Designing a minibinder against the toxin RelE

The target is the addiction module toxin RelE from Alphaproteobacteria: MDEPSELHSVCELKSFRNAAFASGLDEQDISLIVDILSKNPQAGDVMQGTGGCRKLRFAKKGTGKSGGYRTITFYGGSDLPVFLLTVFGKSEKANLTKAERNKLAGLTKIITDSYRGRVVKVGTGT

The starting binder has 71 residues: EPLKRIFVEVTTASGDLRIRHPVLARSIADVDVEVEDADGERRVIVTTENERTALILPPGDVTIRIYPAEQ

The predicted pose of the binder on its target:
């Protein structure tokens, strides 16, 4: 089954950008992540206990290392952009703790409650 | 020139959010952006030929619409 082509808005939280730069990613790396999610906003594996966050593995180009990155995203529906919440290197953190998962669940609720009526969907398809 | 995926970048006035919206166009100059502020005032921002155009939204809720530029 072929997936239809999709152009979905991607929203970068400041926390995501800060974490990305702290982990050694640059703007080009972020743009590649954005491109992946704009085509498939539900990419990655759902993380239990997070209110629907997903973990998307991403390998940094040109590193030469086998280590990858884990991008934490939130897809709340077709009426919201997919949110980039944070990112970390595989060697920095293997898994999120229960406390961290609970914090993500709170954040996704805030995003849904606060942004559904405020986030402007940019028109496409014309 | 072939169509390509171009991202229109919109940033909130606070800088807390950066929204990237993909469109298919030959260049950013072929894309018009309409901003409607909380008072319902609309402005069309004609994009230039810069490869990347970042729009800073005014405070408050705004509506943004992206159209192909009139040729």

The site spans two target strands and a neighbouring helix. Binder residues 16 to 20 pair backbone to backbone with the target from Val10 to Lys14. On the target helix, Val34 and Ser38 support binder Phe7, amid the charges of target Glu27, Asp35 and Lys39. The other target strand, around Val120 and Val122, meets binder Ile64 and Ile66.

Every structure and outcome here is computed, not measured. Each design makes substitutions in the running best, initially the starting binder.

What does F7Y/I56L/V62L do, given that Phe7 rests on the target helix, Ile56 has no lasting contact and Val62 grazes target Arg118 and Val120? Predicted binding is about unchanged, and the starting binder stays. The pose shifts, and Tyr7 hydrogen-bonds to target Asp35 in place of the old packing, perhaps an even trade.

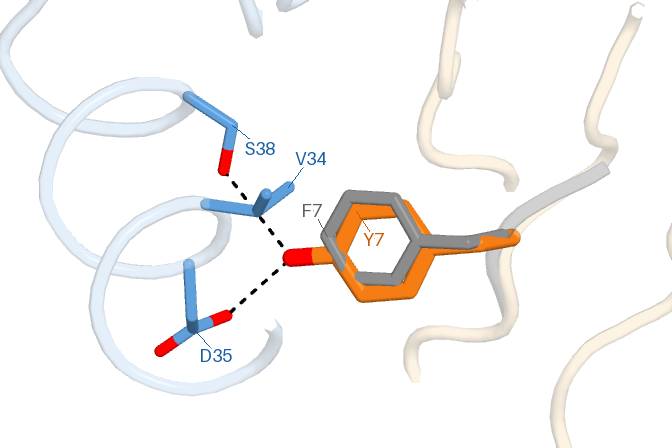
F7Y beside target Val34, Asp35 and Ser38, with the old side chain gray, the new one orange and target residues blue. Each close-up shows one of several predicted models, with close polar atoms joined by dashes; some don't hold up in repeat predictions, and the text doesn't count them.

Neither Asn50 nor Pro68 of the binder steadily touches the target, so what comes of N50R/P68E? Predicted affinity increases greatly, and this becomes the running best. The new residues make no steady contact either. The binder shifts, and its His21, Asp61 and Ile64 lose packing against the target, so the contacts do not explain the gain.

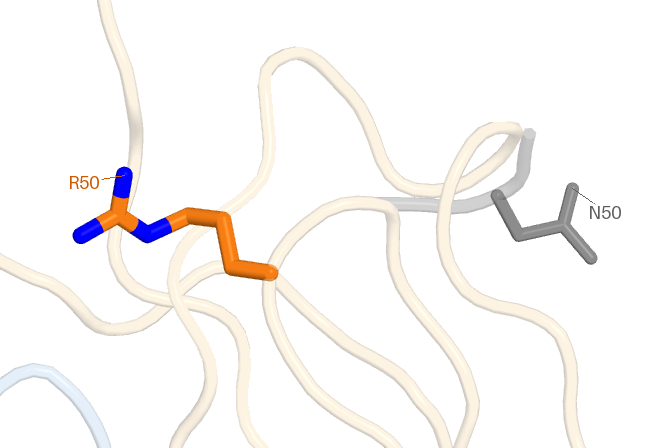
N50R, with the old binder laid onto the new pose and no target residue near enough to draw.

How about E49A/I66V, at two binder positions that currently lack steady contact? Predicted binding is essentially unchanged, and neither substitution is kept. The smaller side chains also stay free of the target, which may be why they are tolerated.

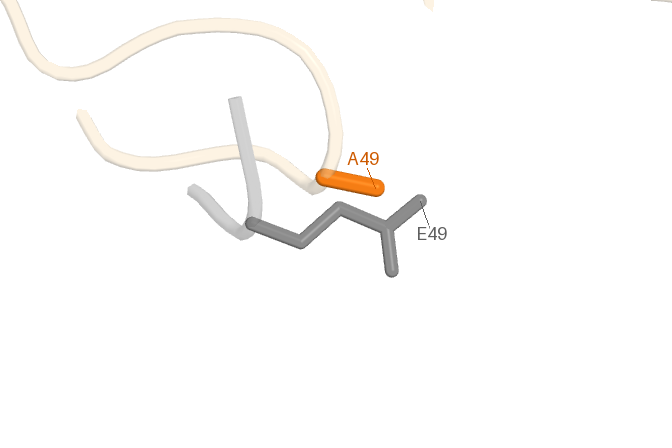
E49A, with no target residue near enough to draw.

What follows from L24Q/E41H, where Leu24 has no settled partner and Glu41 brushes target Val119 and Val120? The design is far inferior by the score. Neither new residue holds a contact, and the pose moves, giving binder Asp61 a salt bridge to target Arg118. These changes offer no clear reason for the loss.

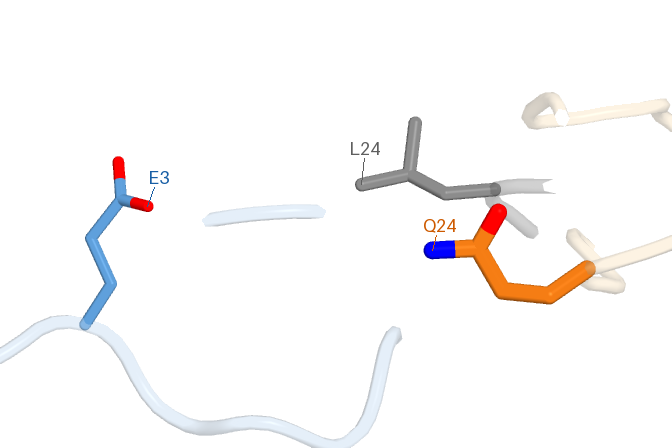
L24Q near target Glu3.

Binder Arg5 pairs with target Asp35 but lies near positive Lys39. Binder Arg18 similarly bridges to target Glu12 and Glu27 beside Arg17, while binder Ile56 leans on target Val119. What happens with R5E/R18T/I56F? Predicted binding is greatly improved, and all three enter the running best.

Glu5 now forms a salt bridge with target Lys39, hydrogen-bonds to Ser38 and touches Leu7, although Asp35 is an acidic neighbour. Thr18 gives up the salt bridges but keeps its packing and backbone bond with target Glu12. Phe56 lies against target Arg118 and Val120 and bonds to the Arg118 backbone. Elsewhere, binder Glu41 gains a salt bridge to target Arg118, and binder Arg52 engages target Val122 and Gly123. Less crowding of positive charge and a fuller grip on the second strand probably help, though no single substitution can take the credit.

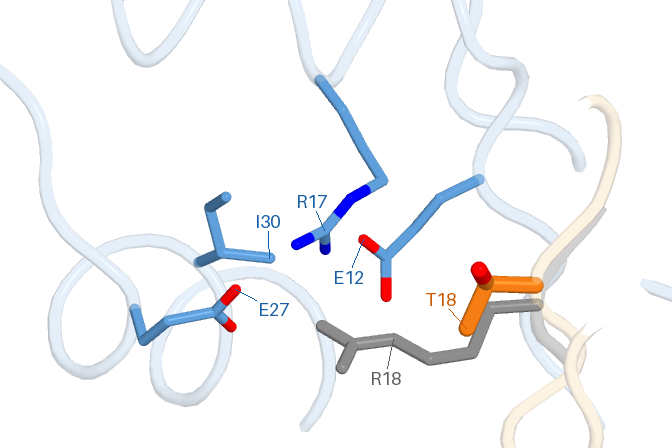
R18T among target Glu12, Arg17, Glu27 and Ile30.

Where does E5V/F7M/I19T lead, altering Glu5 with its polar contacts, Phe7 on target Val34 and Ser38, and Ile19 on target Cys11? Predicted affinity decreases sharply. Val5 retains only target Leu7, while Met7 and Thr19 merely skim the surface. Both the lost polar bonds and the looser packing may contribute.

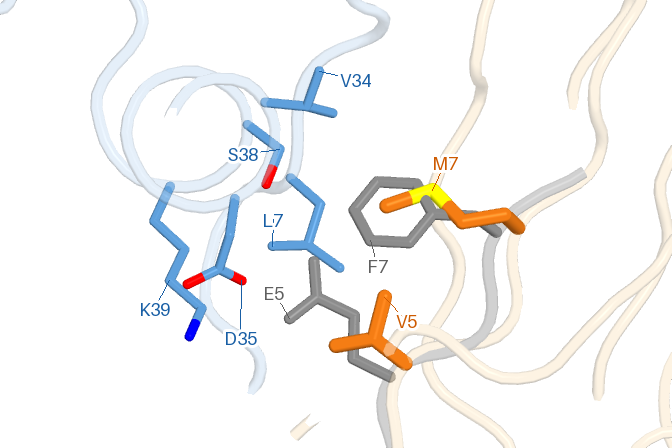
E5V and F7M with target Leu7, Val34, Asp35, Ser38 and Lys39.

What would you expect of F7Y/T18R/T53V, with Phe7 on the helix, Thr18 against target Glu12 and Thr53 lightly touching the second target strand? It is predicted to destabilize the complex considerably. Tyr7 keeps target Val34 but loses Ser38, Val53 meets target Lys121, and Arg18 recovers its salt bridges along with its closeness to target Arg17. Since tyrosine was tolerated in an earlier combination, that repulsion is a reasonable suspect, though unproven.

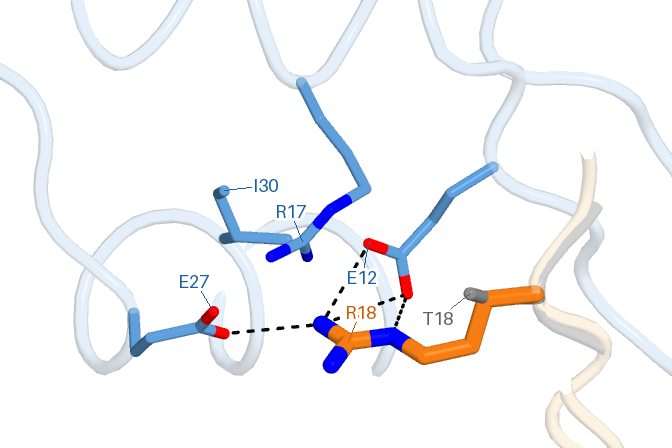
T18R among target Glu12, Arg17, Glu27 and Ile30.

Binder Arg52 bonds to the backbone of target Val122 and Gly123, while binder Glu49 grazes the target's tail and binder Leu57 grazes its Arg118. How does E49V/R52Y/L57M fare? Predicted binding is reduced. Val49 loses touch, Met57 remains marginal, and Tyr52 holds target Val122 without the Gly123 bond, suggesting that the strand pairing frays at its end.

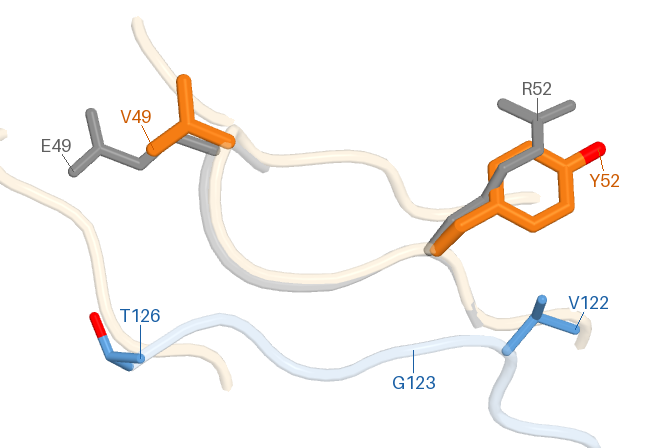
R52Y and E49V beside target Val122, Gly123 and Thr126.

And E49A/F56I, which changes that lightly touching Glu49 together with the ring lying on target Arg118 and Val120? Predicted affinity decreases steeply, and no reliable pose emerges. E49A appeared harmless earlier, so the loss of the broad aromatic surface is the likelier cause.

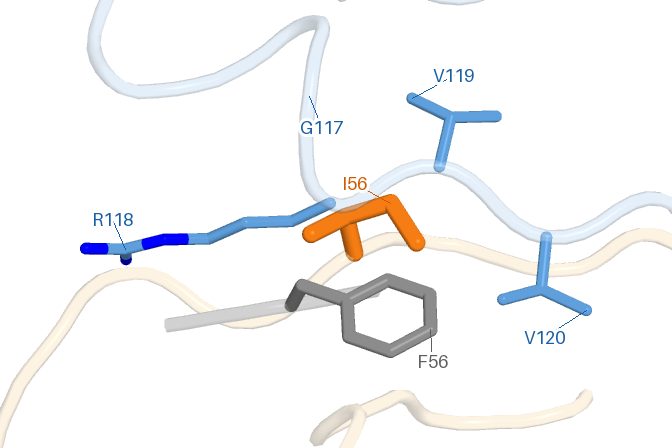
F56I with target Gly117, Arg118, Val119 and Val120.

What of T18P/S27D/E41A, when Thr18 bonds to the backbone of target Glu12, Ser27 has no steady partner and Glu41 pairs with target Arg118? By the score, it is far inferior. None of the new residues holds a contact, and binder Asp16 loses its backbone bond to target Lys14. Proline has no amide hydrogen to donate and plausibly breaks the strand pairing, while alanine cannot form a salt bridge.

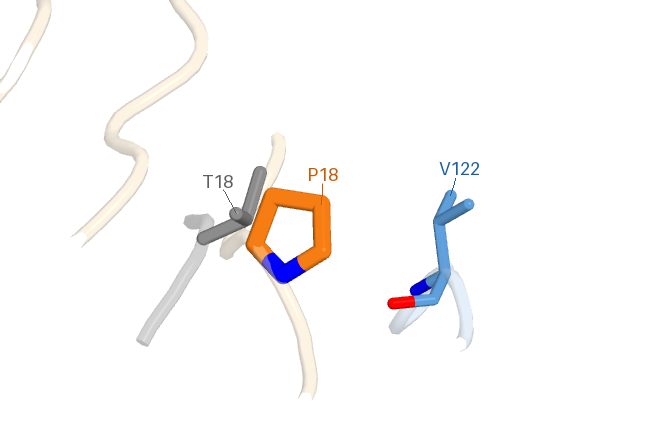
T18P with target Val122, the old binder laid onto the new pose.

Binder Glu49 only brushes target Gly125 and Thr126, as binder Ala69 does target Asp35. What does E49H/A69K bring? Predicted binding is greatly reduced, and the binder cannot be placed with confidence. The charge moves in the positive direction, but such faint contacts do not account for the result.

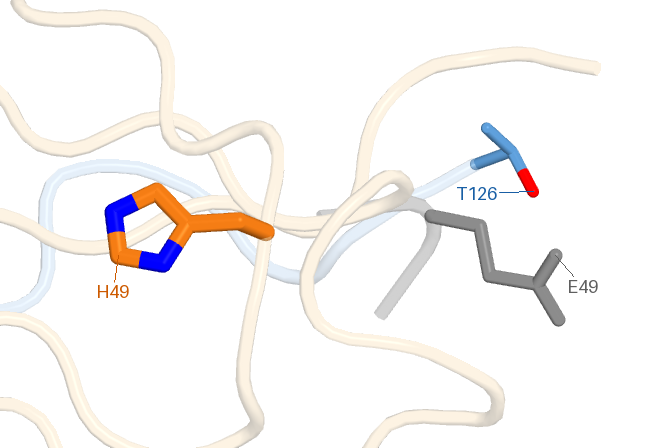
E49H near target Thr126, the variant laid onto the earlier design's pose.

How does E5R/F56I compare, restoring the starting residues where Glu5 meets target Ser38 and Lys39 and Phe56 meets target Arg118 and Val120? The pair is predicted to destabilize the complex strongly. Arg5 again bridges to target Asp35 close to Lys39, and Ile56 makes no lasting contact. Thr18 is still present, so at least one of Glu5 and Phe56 appears important in its own right.

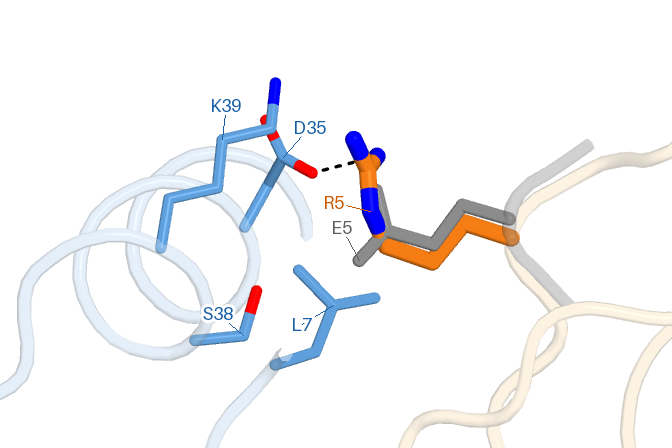
E5R with target Leu7, Asp35, Ser38 and Lys39.

In the running best, Leu24 rests on target Leu7 and Glu51 on target Lys121. What is the effect of L24N/E51N? Predicted affinity decreases greatly, with no trustworthy pose to inspect. Short, polar asparagine may be a poor replacement for either packing surface.

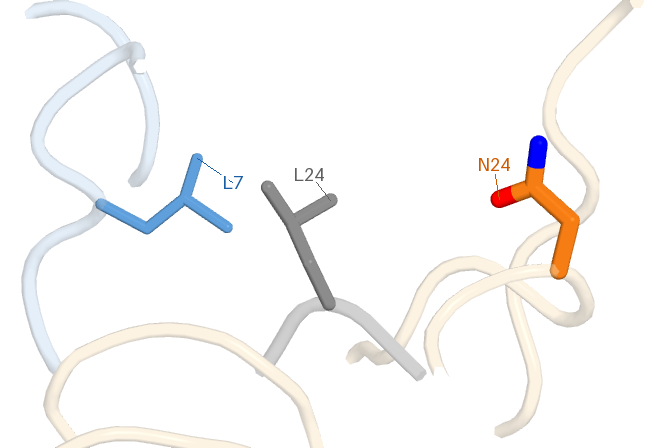
L24N beside target Leu7, the variant laid onto the earlier design's pose.

What if E41R/T53K replaces the partner of target Arg118 and a threonine that skims target residues 119 to 122? Predicted binding is much reduced. Arg41 finds no steady partner, Lys53 grazes target Glu6 and Leu7, and binder Arg52 loses its backbone bond to target Val122. Added positive charge probably suits a stretch bearing target Arg118 and Lys121 poorly.

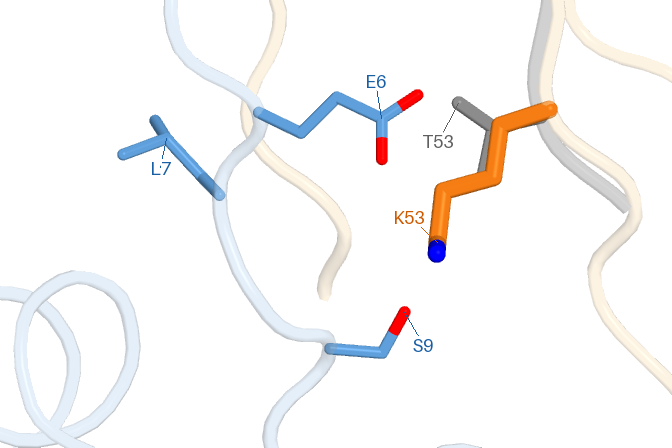
T53K with target Glu6, Leu7 and Ser9, the old binder laid onto the new pose.

Binder Glu5 and Glu41 form salt bridges with target Lys39 and Arg118, respectively. How does E5D/E41N turn out? It is far inferior by the score, and its pose is uncertain. Aspartate keeps the charge with less reach, while asparagine is both shorter and neutral, so either bridge could suffer.

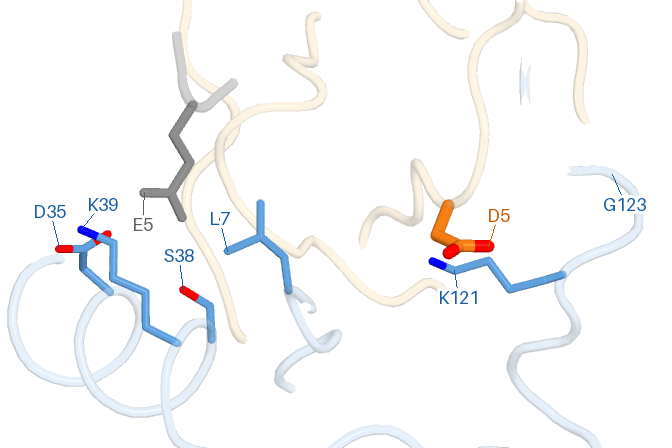
E5D with target Leu7, Asp35, Ser38, Lys39, Lys121 and Gly123, the variant laid onto the earlier design's pose.

What should T18A/E49A/R52Q do, with Thr18 on target Glu12, Glu49 by the target's tail and Arg52 along target Val122 and Gly123? Predicted affinity decreases by a wide margin. Ala18 keeps the backbone bond but not the packing, Ala49 has no steady contact, and Gln52 loses the Gly123 bond. Binder Arg20 also loses its bridge to target Glu27, so several small losses may add up.

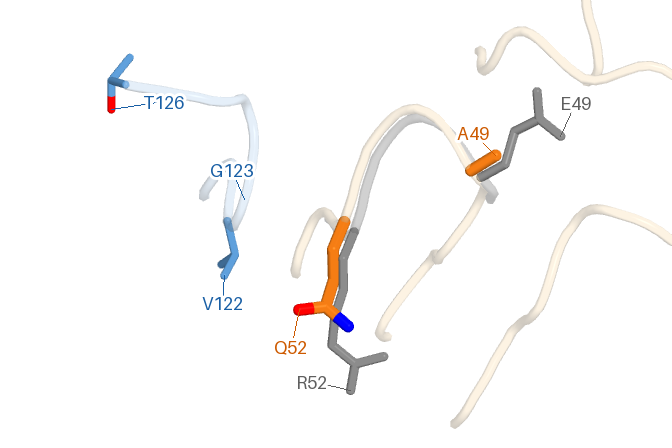
R52Q and E49A near target Val122, Gly123 and Thr126.

Binder Leu17 nestles against target Cys11 and Tyr115, Arg52 against target Val122, and Leu55 against target Val119. What results from L17Q/R52E/L55F? Predicted binding is sharply reduced. Those contacts persist, and Gln17 even adds a hydrogen bond to target Tyr115, though binder Phe56 slips off target Val120. Burying a polar amide or reversing a charge could be costly, but the contacts leave the cause open.

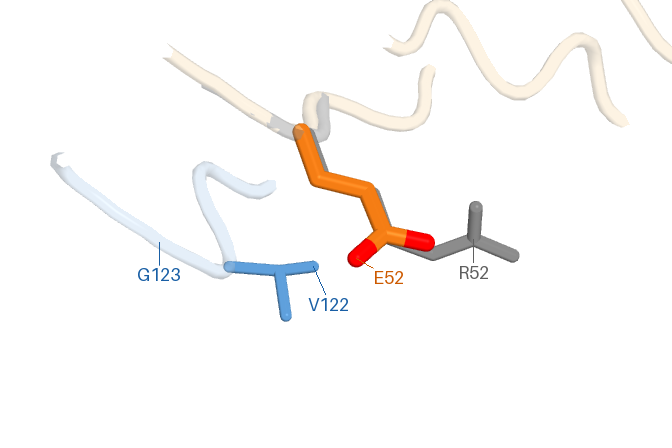
R52E beside target Val122 and Gly123.

What about G15E/R50H, in binder loops where Gly15 just reaches target Lys14 and Arg50 just reaches target Thr124 and Gly125? It is predicted to destabilize the complex greatly. Glu15 makes only glancing contacts and His50 no steady ones. The pose shifts, with binder Glu5 and Phe7 losing their contacts to target Ser38 and binder Leu24 leaving target Leu7. These loops may help set how the binder sits.

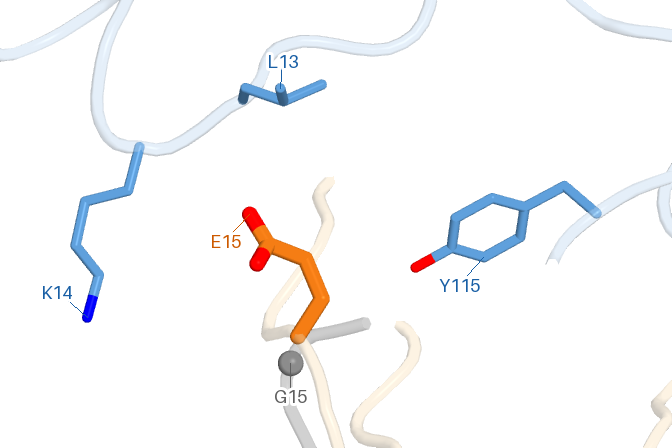
G15E with target Leu13, Lys14 and Tyr115, the old binder laid onto the new pose.

The best design overall carries R5E/R18T/N50R/I56F/P68E, is far superior to the start by the score, and has a confidently predicted interface: EPLKEIFVEVTTASGDLTIRHPVLARSIADVDVEVEDADGERRVIVTTERERTALFLPPGDVTIRIYEAEQ

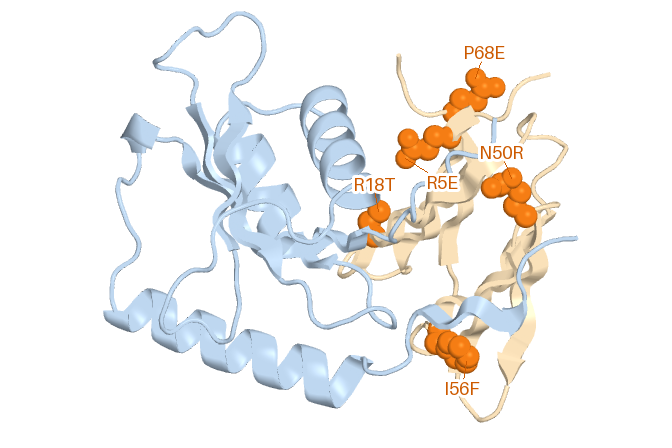
The whole final complex, with the target pale blue, the binder pale orange and side chains that differ from the start as orange spheres.

What, then, does RelE want from a binder? The predictions favor backbone pairing along both target strands: binder Asp16, Thr18 and Arg20 with the Val10 to Lys14 stretch, and binder Arg52, Ala54 and Phe56 with the Arg118 to Gly123 stretch. Around these they favor nonpolar packing, with phenylalanine at binder positions 7 and 56 and aliphatic side chains at 17, 19, 24 and 55.

They also favor charges suited to the whole neighbourhood: glutamate at binder positions 5 and 41, facing target Lys39 and Arg118, and neutral threonine at 18, where binder Arg20 already serves target Glu12 and Glu27. Binder Arg50 and Glu68 are favored as a pair, for reasons the contacts do not reveal.

Because the substitutions come in groups, each single preference is an inference. With that caution, the predictions argue against proline in a pairing strand, polar or smaller residues at the packing positions, shortening or neutralizing the bridging glutamates, replacing binder Arg52, and adding positive charge near target Arg17, Lys39 or Arg118.